Biochemist: The target is glutamyl-tRNA amidotransferase from the Parcubacteria group, possibly just one domain of it.

Its sequence is: MSNLEQKINEDLKQAMRDKNEMKLSVLRMLNSTIKNKMISLRSSEEVIFTDEQVMEIIASEVKKRQDAATTYIAGNREDLAKKENEESAILQTYLPQQLSDEELEQAIRQIVSANEGLDFGKLMGLAMAELKGKADGKRVGEMVKKVLVK

The starting design, a 93-residue minibinder, is: DEIERFRRAMLLAAEERERYRNLAARVYSDIEELAARMSESGSASSPSSSEKEELEALLEEYNYLLDEVEFLEREFNVLEAKANIARQRRAAQ

Backbone model:
Amino acid sequence: MSNLEQKINEDLKQAMRDKNEMKLSVLRMLNSTIKNKMISLRSSEEVIFTDEQVMEIIASEVKKRQDAATTYIAGNREDLAKKENEESAILQTYLPQQLSDEELEQAIRQIVSANEGLDFGKLMGLAMAELKGKADGKRVGEMVKKVLVK
Amino acid sequence: DEIERFRRAMLLAAEERERYRNLAARVYSDIEELAARMSESGSASSPSSSEKEELEALLEEYNYLLDEVEFLEREFNVLEAKANIARQRRAAQ
């Protein structure tokens, strides 16, 4: 069991003790999602997910809820959008603190200046490696393009 | 028709949600029966290992079924919001 999975399980037990129904429901669903992914990847040996693999699952669950919230707002169901945003916030506590746009731009400018003459693909690979878990890959790619155009 | 496709999908989600609710109610009834037997057959202090294992399995199944109900509830609500968006666009034309 990865360190992140252990933290999630500890927080699930704490949510039971605190009677925090929303957090309990979210973390129980997250554990089910992780278990189902393990089953789908299983060979005859026990599979242990890394913290990075668990973070990818969590990020996907965050995006699903953010997309649902956007749909709910467009469909005049702000009450449901609020719930999705609250669940998303709980999940985001397990991801590394995300870089602000300003912080992301600064980090990418440093990578570009340290690696003069590299094309977009190589710069993207370096940026994805260094910023793993700190910014969404789409944000990283758009910022690399922005920095290189200017 | 896009609105009708959303309505059909909503009906399917609602039917599946009800099926899972009924399954969950059956499992909950089994939990209550087992818990009552465990309390009656001895002091409350020492259920058998087999009864503890069965109770844990029933609780795990119950929680799984509740997670499916919640997933289908979200699916239904998203589809309903999409149908509302489609109706708004049609009304604006």
């Amino acid at each position: 069991m990865s360190n992140l999975e252990q933290k999630i399980n500890e927080d699930l037990k704490q949510a039971m003790r605190d009677k925090n129904e929303m957090k309990l429901s979210v973390l129980r669903m997250l554990n089910s999602t992780i278990k189902n992914k393990m089953i789908s990847l299983r060979s005859s040996e026990e599979v242990i997910f890394t913290d990075e693999q668990v973070m990818e699952i969590i990020a996907s669950e965050v995006k699903k809820r953010q997309d649902a919230a956007t749909t709910y707002i467009a469909g005049n169901r702000e009450d449901l959008a609020k719930k999705e945003n609250e669940e998303s916030a709980i999940l985001q506590t397990y991801l590394p603190q995300q870089l602000s746009d300003e912080e992301l731009e600064q980090a990418i400018r440093q990578i570009v200046s340290a690696n003069e003459g590299l094309d977009f693909g190589k710069l993207m690979g370096l940026a994805m490696a260094e910023l793993k878990g700190k910014a969404d890959g789409k944000r990283v790619g758009e910022m690399v393009k922005k920095v290189l155009v200017k | 028709d896009e609105i009708e496709r959303f309505r059909r999908a909503m009906l399917l989600a609602a039917e599946e949600r009800e099926r899972y609710r009924n399954l969950a109610a059956r499992v909950y009834s089994d939990i209550e029966e087992l818990a009552a037997r465990m309390s009656e057959s001895g002091s409350a202090s020492s259920p058998s290992s087999s009864e503890k294992e069965e109770l844990e399995a029933l609780l795990e199944e119950y929680n799984y079924l509740l997670d499916e109900v919640e997933f289908l509830e979200r699916e239904f609500n998203v589809l309903e919001a999409k149908a509302n968006i489609a109706r708004q666009r049609r009304a604006a034309q």

How does it sit?

Structural biologist: Its second helix lies across a mostly helical face of the target. At one end, binder E60 forms a salt bridge with target K35, while binder D67 and E70 hydrogen-bond to target S32 and S25. Further along, binder R74 pairs with target E84 and E87. Beyond that, binder N77, V78, A81, K82 and I85 rest on a patch around target T71, Y72, A74 and G75. All the structures are models, and every effect on binding is predicted from them rather than measured.

Biochemist: What happens with D67G in the binder?

Structural biologist: The modelled interaction gets much stronger, and this becomes the baseline. The aspartate's hydrogen bond to target S32 disappears, and glycine only grazes target R28, M29 and S32. However, binder N63 now hydrogen-bonds to R28, and binder Y64 gains packing and a backbone hydrogen bond with S32. Removing the side chain probably lets the helix settle closer, outweighing glycine's usual cost to helix stability.

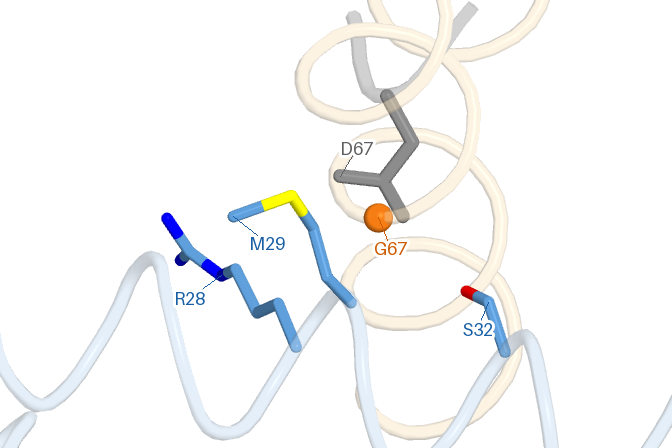
D67G beside target R28, M29 and S32, with the old side chain gray, the new one orange and target residues blue. Each close-up shows one of several predicted models, with close polar atoms joined by dashes; the discussion ignores those that don't recur across predictions.

Biochemist: With G67 in place, what about L66N?

Structural biologist: It ranks about the same and is not kept. Asparagine lies against target R28 just as leucine does, so this contact apparently needs no hydrophobic side chain.

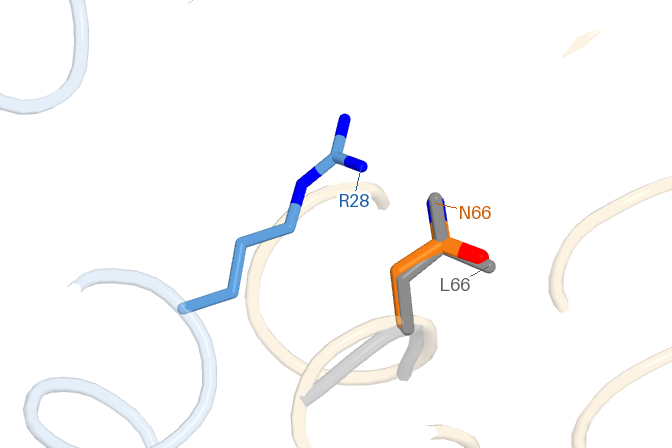
L66N next to target R28.

Biochemist: And R74K?

Structural biologist: Predicted affinity hardly changes, so arginine stays. Where arginine rests on target E84, lysine leans on target M29 and forms salt bridges with E84 and E87. Both put a positive charge by these glutamates, and both sit near the like-charged target R65.

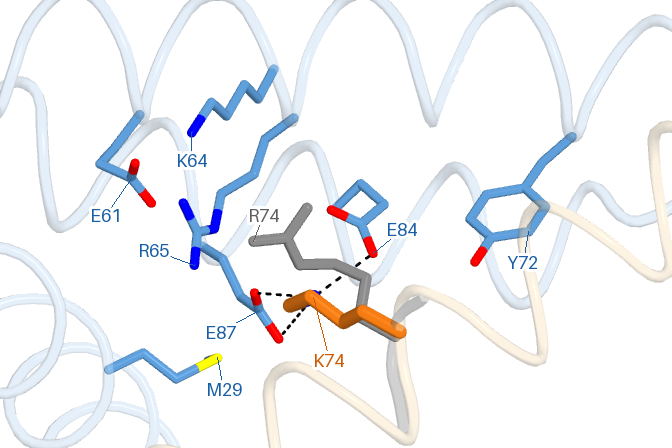
R74K among target residues including M29, R65, E84 and E87.

Biochemist: How does L66H+R74E+V78S+K82E fare?

Structural biologist: The modelled interface deteriorates sharply. The binder adopts another pose, with H66 against target S32 and T33 instead of R28. Binder positions 74, 78 and 82 lose their hold on target E84, Y72 and T71, respectively. Reversed charges and the loss of valine's hydrophobic surface could all contribute, but this candidate cannot separate them.

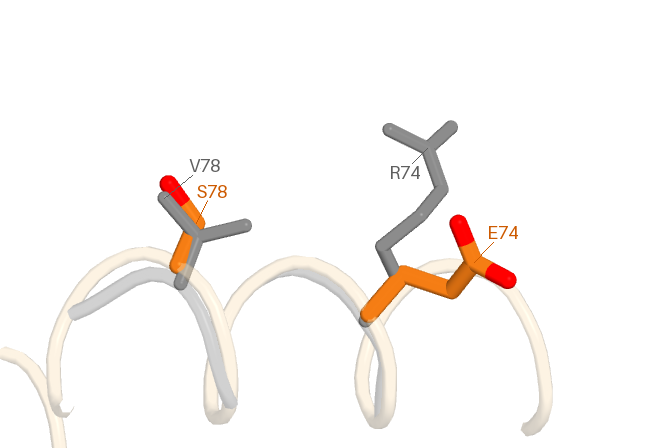
R74E and V78S with the old binder overlaid on the new pose, and no target residue near enough to draw.

Biochemist: What does R74E do alone?

Structural biologist: It ranks worse. The pose again shifts, and glutamate finds no lasting partner where arginine lay against target E84. A negative charge might suit target R65, but repulsion from E84 and E87 seems to matter more.

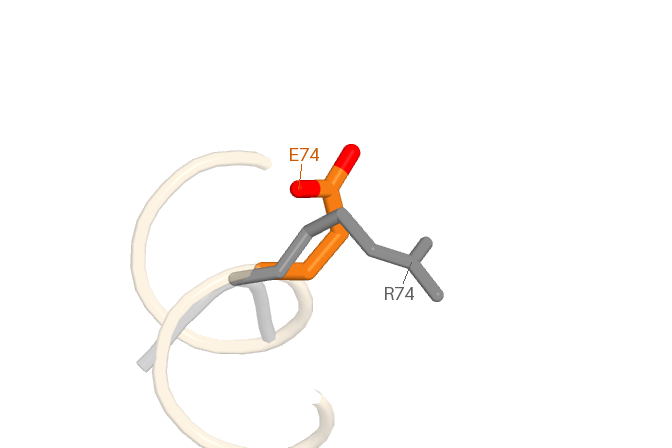
R74E with the old binder overlaid on the new pose, and no target residue within drawing range.

Biochemist: What about E68N+E80D?

Structural biologist: Predicted affinity is higher, and both mutations enter the baseline. Binder N68 keeps the glutamate's hydrogen bond to target N36, while the shorter D80 gives up a faint contact with target R77. Elsewhere, binder E61 and E70 gain salt bridges to target K35 and R28, and binder F71 meets target M29, although binder N77 leaves target Y72 and L80. The benefit may come from this resettling, and neither mutation can be credited alone.

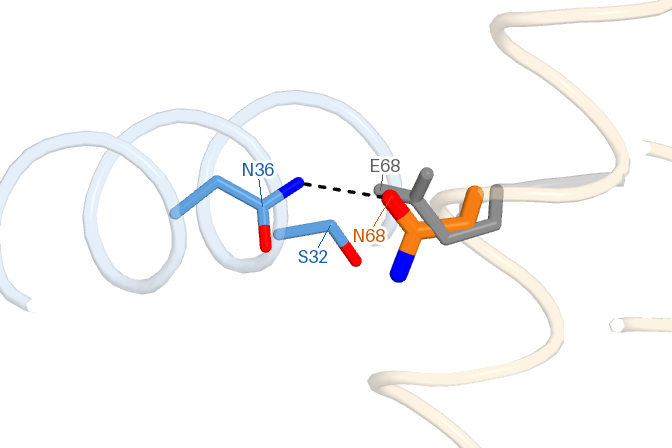
E68N near target S32 and N36.

Biochemist: How does R74K behave on this baseline?

Structural biologist: The modelled interaction holds level, and the baseline stands. Lysine preserves arginine's salt bridges to target E84 and E87 and its packing on target M29. Binder E61 loses its bridge to target K35 at no evident net cost.

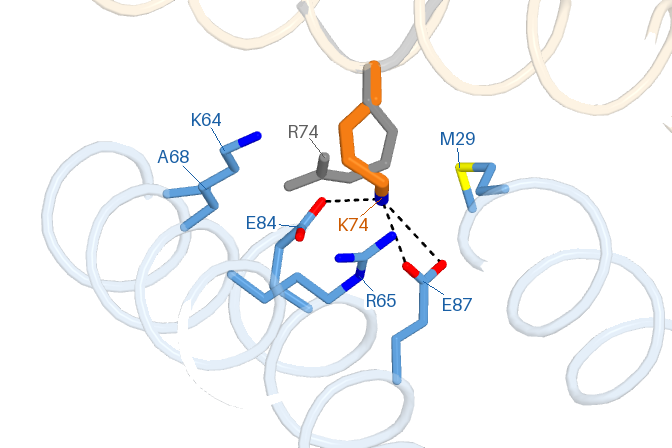
R74K with target M29, R65, E84 and E87 among its neighbours.

Biochemist: And Y62R+E70G+F71H+Q88R?

Structural biologist: The modelled interface improves, so all four are carried forward. Binder H71 still lies on target M29, but its polar ring adds what phenylalanine cannot: hydrogen bonds to the M29 backbone and to target S32 and T33. Binder R88 reaches where glutamine made no stable contact, hydrogen-bonding to the backbone of target A74 and resting on G75. Binder N77 also returns to target Y72 and L80. Against that, G70 gives up the glutamate's bonds to target S25 and R28, and R62 brings a like charge near R28. The new hydrogen bonds plausibly outweigh these costs, but the gain belongs to the set.

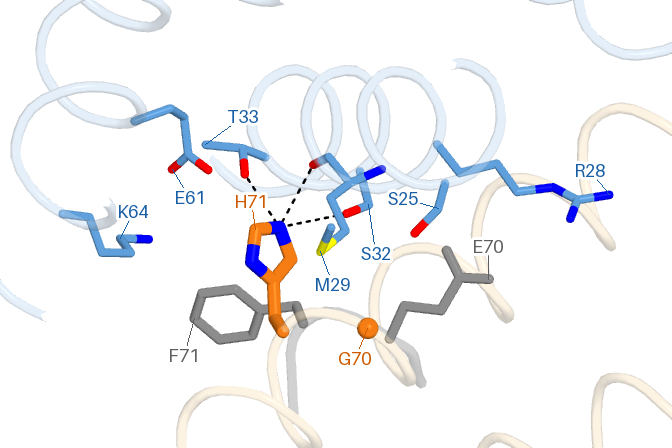
F71H and E70G near target residues including S25, R28, M29, S32 and T33.

Biochemist: What comes of L66F+R74N+K82I+R88F?

Structural biologist: Predicted affinity is far lower. The binder repositions, and F66 lands on target S32, T33 and N36, away from R28. Binder position 74 loses its salt bridges, 82 leaves target T71, and 88 leaves target A74 and G75. Removing the charge that faces E84 and E87 is a likely contributor, though the other mutations may share the blame.

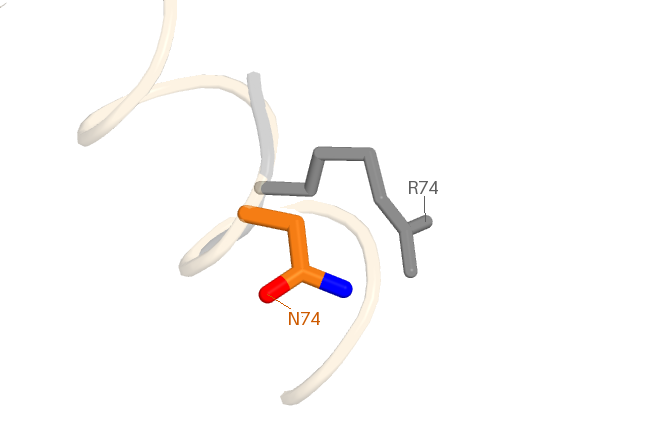
R74N with the old binder superimposed on the new pose, and no target residue close enough to show.

Biochemist: Does N68Q make a difference?

Structural biologist: Its ranking is essentially unchanged, so N68 stays. The longer amide keeps the hydrogen bond to target N36 and adds one to target S32. An extra hydrogen bond need not help, perhaps because polar groups must shed water to form it.

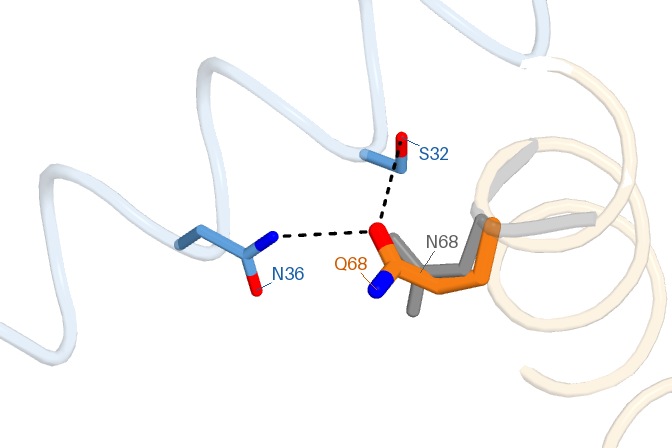
N68Q alongside target S32 and N36.

Biochemist: And L66Q?

Structural biologist: The modelled interface neither improves nor deteriorates, and leucine remains. Glutamine takes over the packing against target R28, as asparagine did, again suggesting a tolerant position.

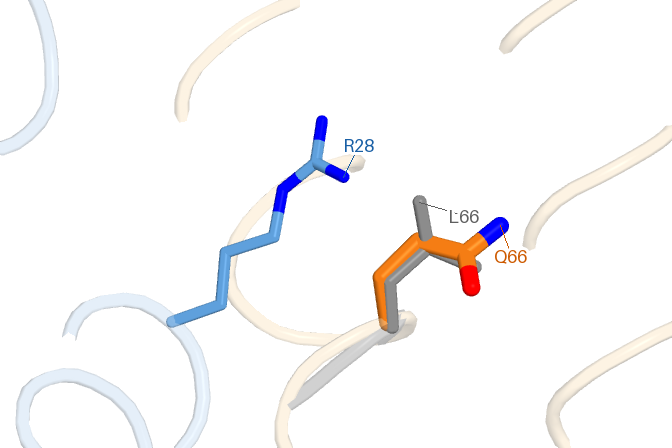
L66Q beside target R28.

Biochemist: How about N68E+H71N+R74K+R88K?

Structural biologist: This candidate ranks level with the baseline and is set aside. Binder E68 still hydrogen-bonds to target N36, N71 keeps histidine's bonds to target T33 and the M29 backbone, and K74 holds the salt bridges. Position 71 loses its bond to target S32 and K88 lets go of target A74 and G75, while binder Y64 and V78 gain backbone hydrogen bonds to target S32 and Y72. Much of the polar chemistry survives, and the losses and gains may cancel.

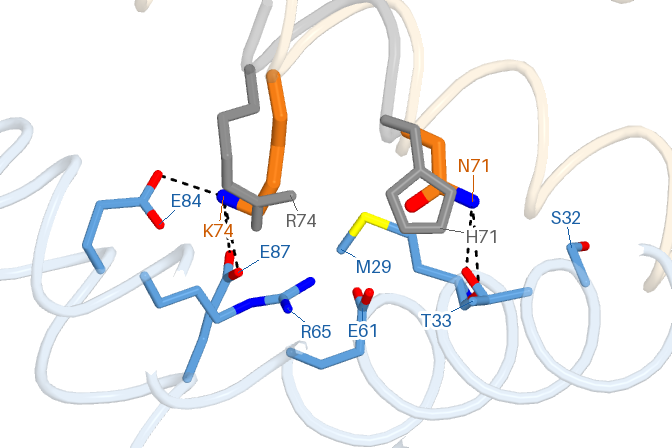
R74K and H71N with target residues including M29, S32, T33, E84 and E87.

Biochemist: What does E56L do?

Structural biologist: Predicted affinity stays about where it is, and E56 is retained. The salt bridge to target K13 goes, and leucine makes no consistent contact in its place. That pairing at the edge of the interface seems to contribute little.

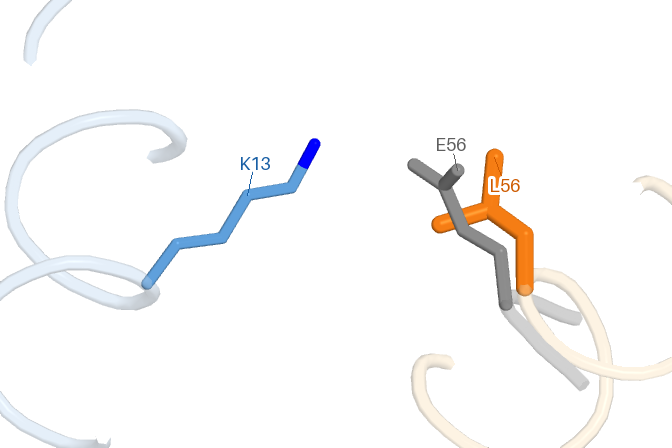
E56L near target K13.

Biochemist: And L66E+G67L?

Structural biologist: The modelled interaction gets weaker. Binder E66 loses leucine's contact with target R28, despite their opposite charges. L67 presses on target M29 and S32, which glycine only brushes, while binder N63 loses its hydrogen bond to R28 and binder Y64 its packing on S32. Both contacts appeared with D67G, so a side chain at 67 may prop the helix away, although E66 could contribute too.

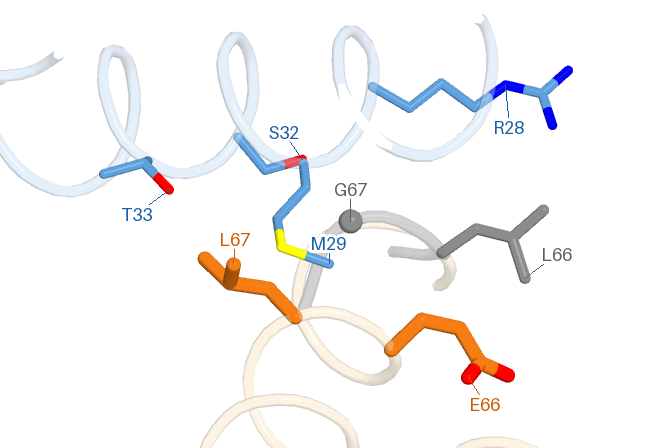
G67L and L66E facing target R28, M29, S32 and T33.

Biochemist: What is the result of R74K+V78L?

Structural biologist: The ranking barely moves, and neither is kept. Lysine maintains the salt bridges to target E84 and E87. Binder L78 covers target A68 and Y72 as valine does, adding contact with T71 and a backbone hydrogen bond to Y72. Binder N77, however, slips off target Y72 and L80, so the larger side chain may simply redistribute the packing.

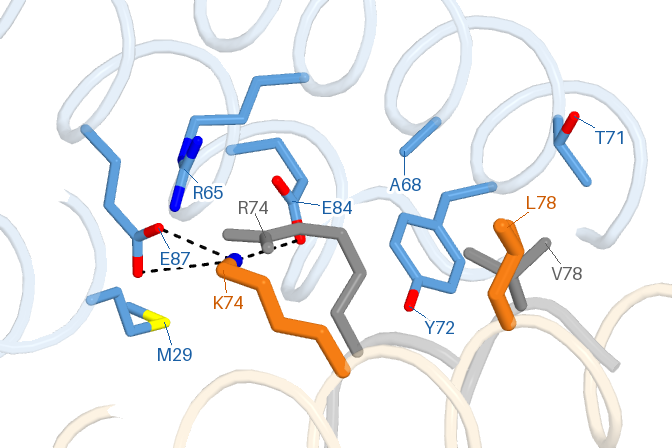
R74K and V78L near target residues including A68, T71, Y72, E84 and E87.

Biochemist: And R74K by itself on the current baseline?

Structural biologist: There is no appreciable change in predicted affinity, so R74 remains. Lysine trades packing on target R65 and E84 for target M29 but keeps the salt bridges. The charge seems to matter more than which residue supplies it.

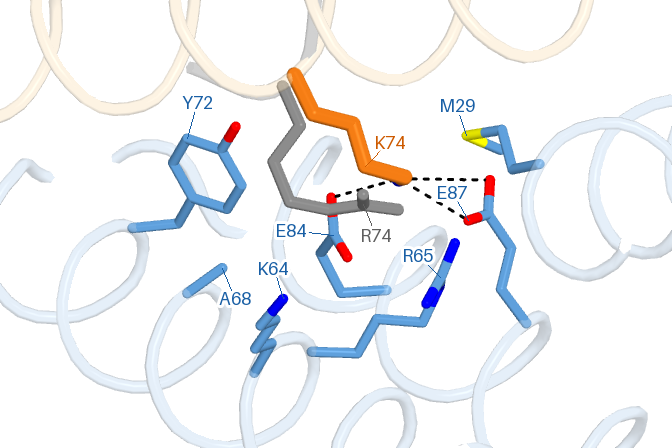
R74K surrounded by target residues including M29, R65, E84 and E87.

Biochemist: What about G67Y+A81N?

Structural biologist: It ranks far worse. The model cannot place the binder with confidence, so no new contacts can be trusted. In the baseline, G67 skims target R28, M29 and S32, and A81 rests on target Y72. A bulky ring could crowd the first site and a larger, polar amide could disturb the second, but either explanation is only an inference.

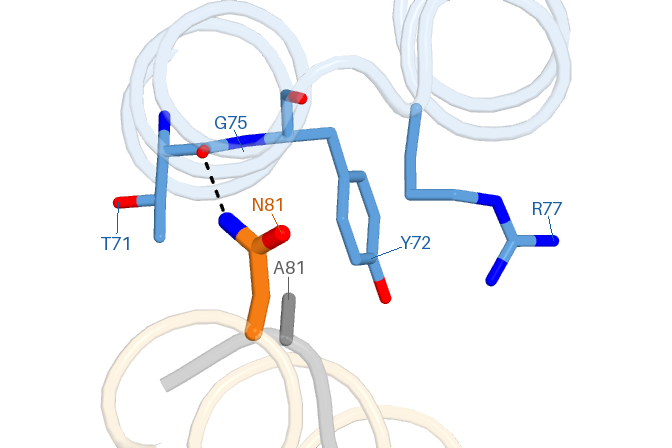
A81N with target T71, Y72, G75 and R77.

Biochemist: And D80E?

Structural biologist: The modelled interaction is about as strong as before, and D80 stays. Either acid makes only glancing contact with target R77, so side-chain length seems unimportant here.

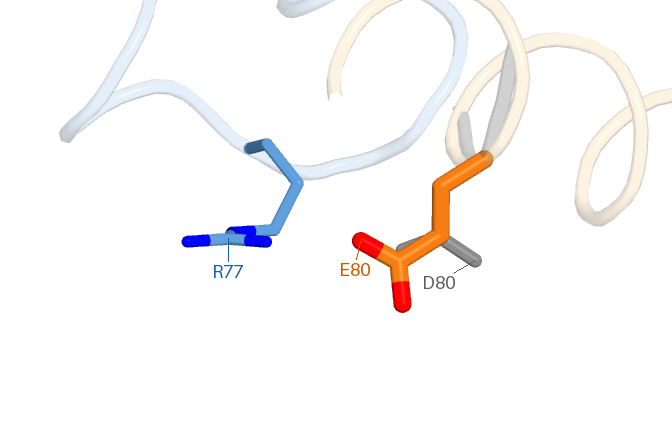
D80E next to target R77.

Biochemist: Which design is best overall?

Structural biologist: The one carrying Y62R+D67G+E68N+E70G+F71H+E80D+Q88R. It ranks far better than the start, with a confidently predicted interface.

Its sequence is: DEIERFRRAMLLAAEERERYRNLAARVYSDIEELAARMSESGSASSPSSSEKEELEALLEERNYLLGNVGHLEREFNVLDAKANIARRRRAAQ

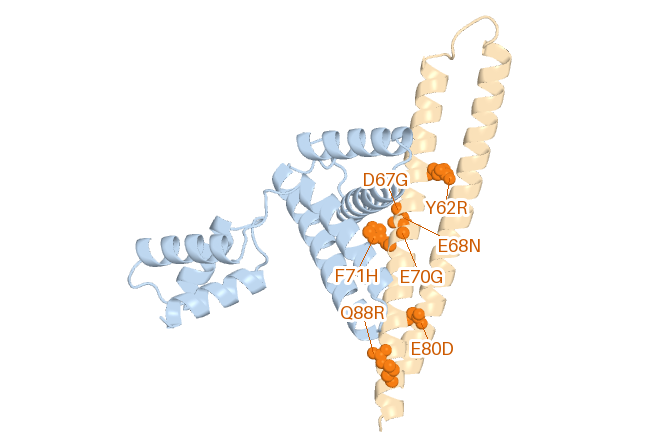
The whole final complex, with the target pale blue, the binder pale orange and side chains that differ from the start as orange spheres.

Biochemist: So what does this target want from a binder?

Structural biologist: The predictions favor a helix that fits closely against target R28, M29 and S32, with glycine at binder 67 and with binder N63 and Y64 engaging that surface. They also favor arginine or lysine at binder 74, facing target E84 and E87. These two positions have the clearest support from single mutations.

Hydrogen-bonding side chains suit binder 68, opposite target N36, and binder 71, opposite target M29 and T33, though the gains there come only in combinations. The patch around target Y72 accommodates valine or leucine at binder 78 and alanine at 81, flanked by binder N77, K82 and I85. Binder R88 extends the contact but may be replaceable. Binder 56 and 80 tolerate the substitutions tried, and 66 accepts leucine or an amide.

The predictions argue against an acid at binder 67 or 74. Less certainly, since other mutations accompany them, they also disfavor bulk at 67 and a neutral residue at 74.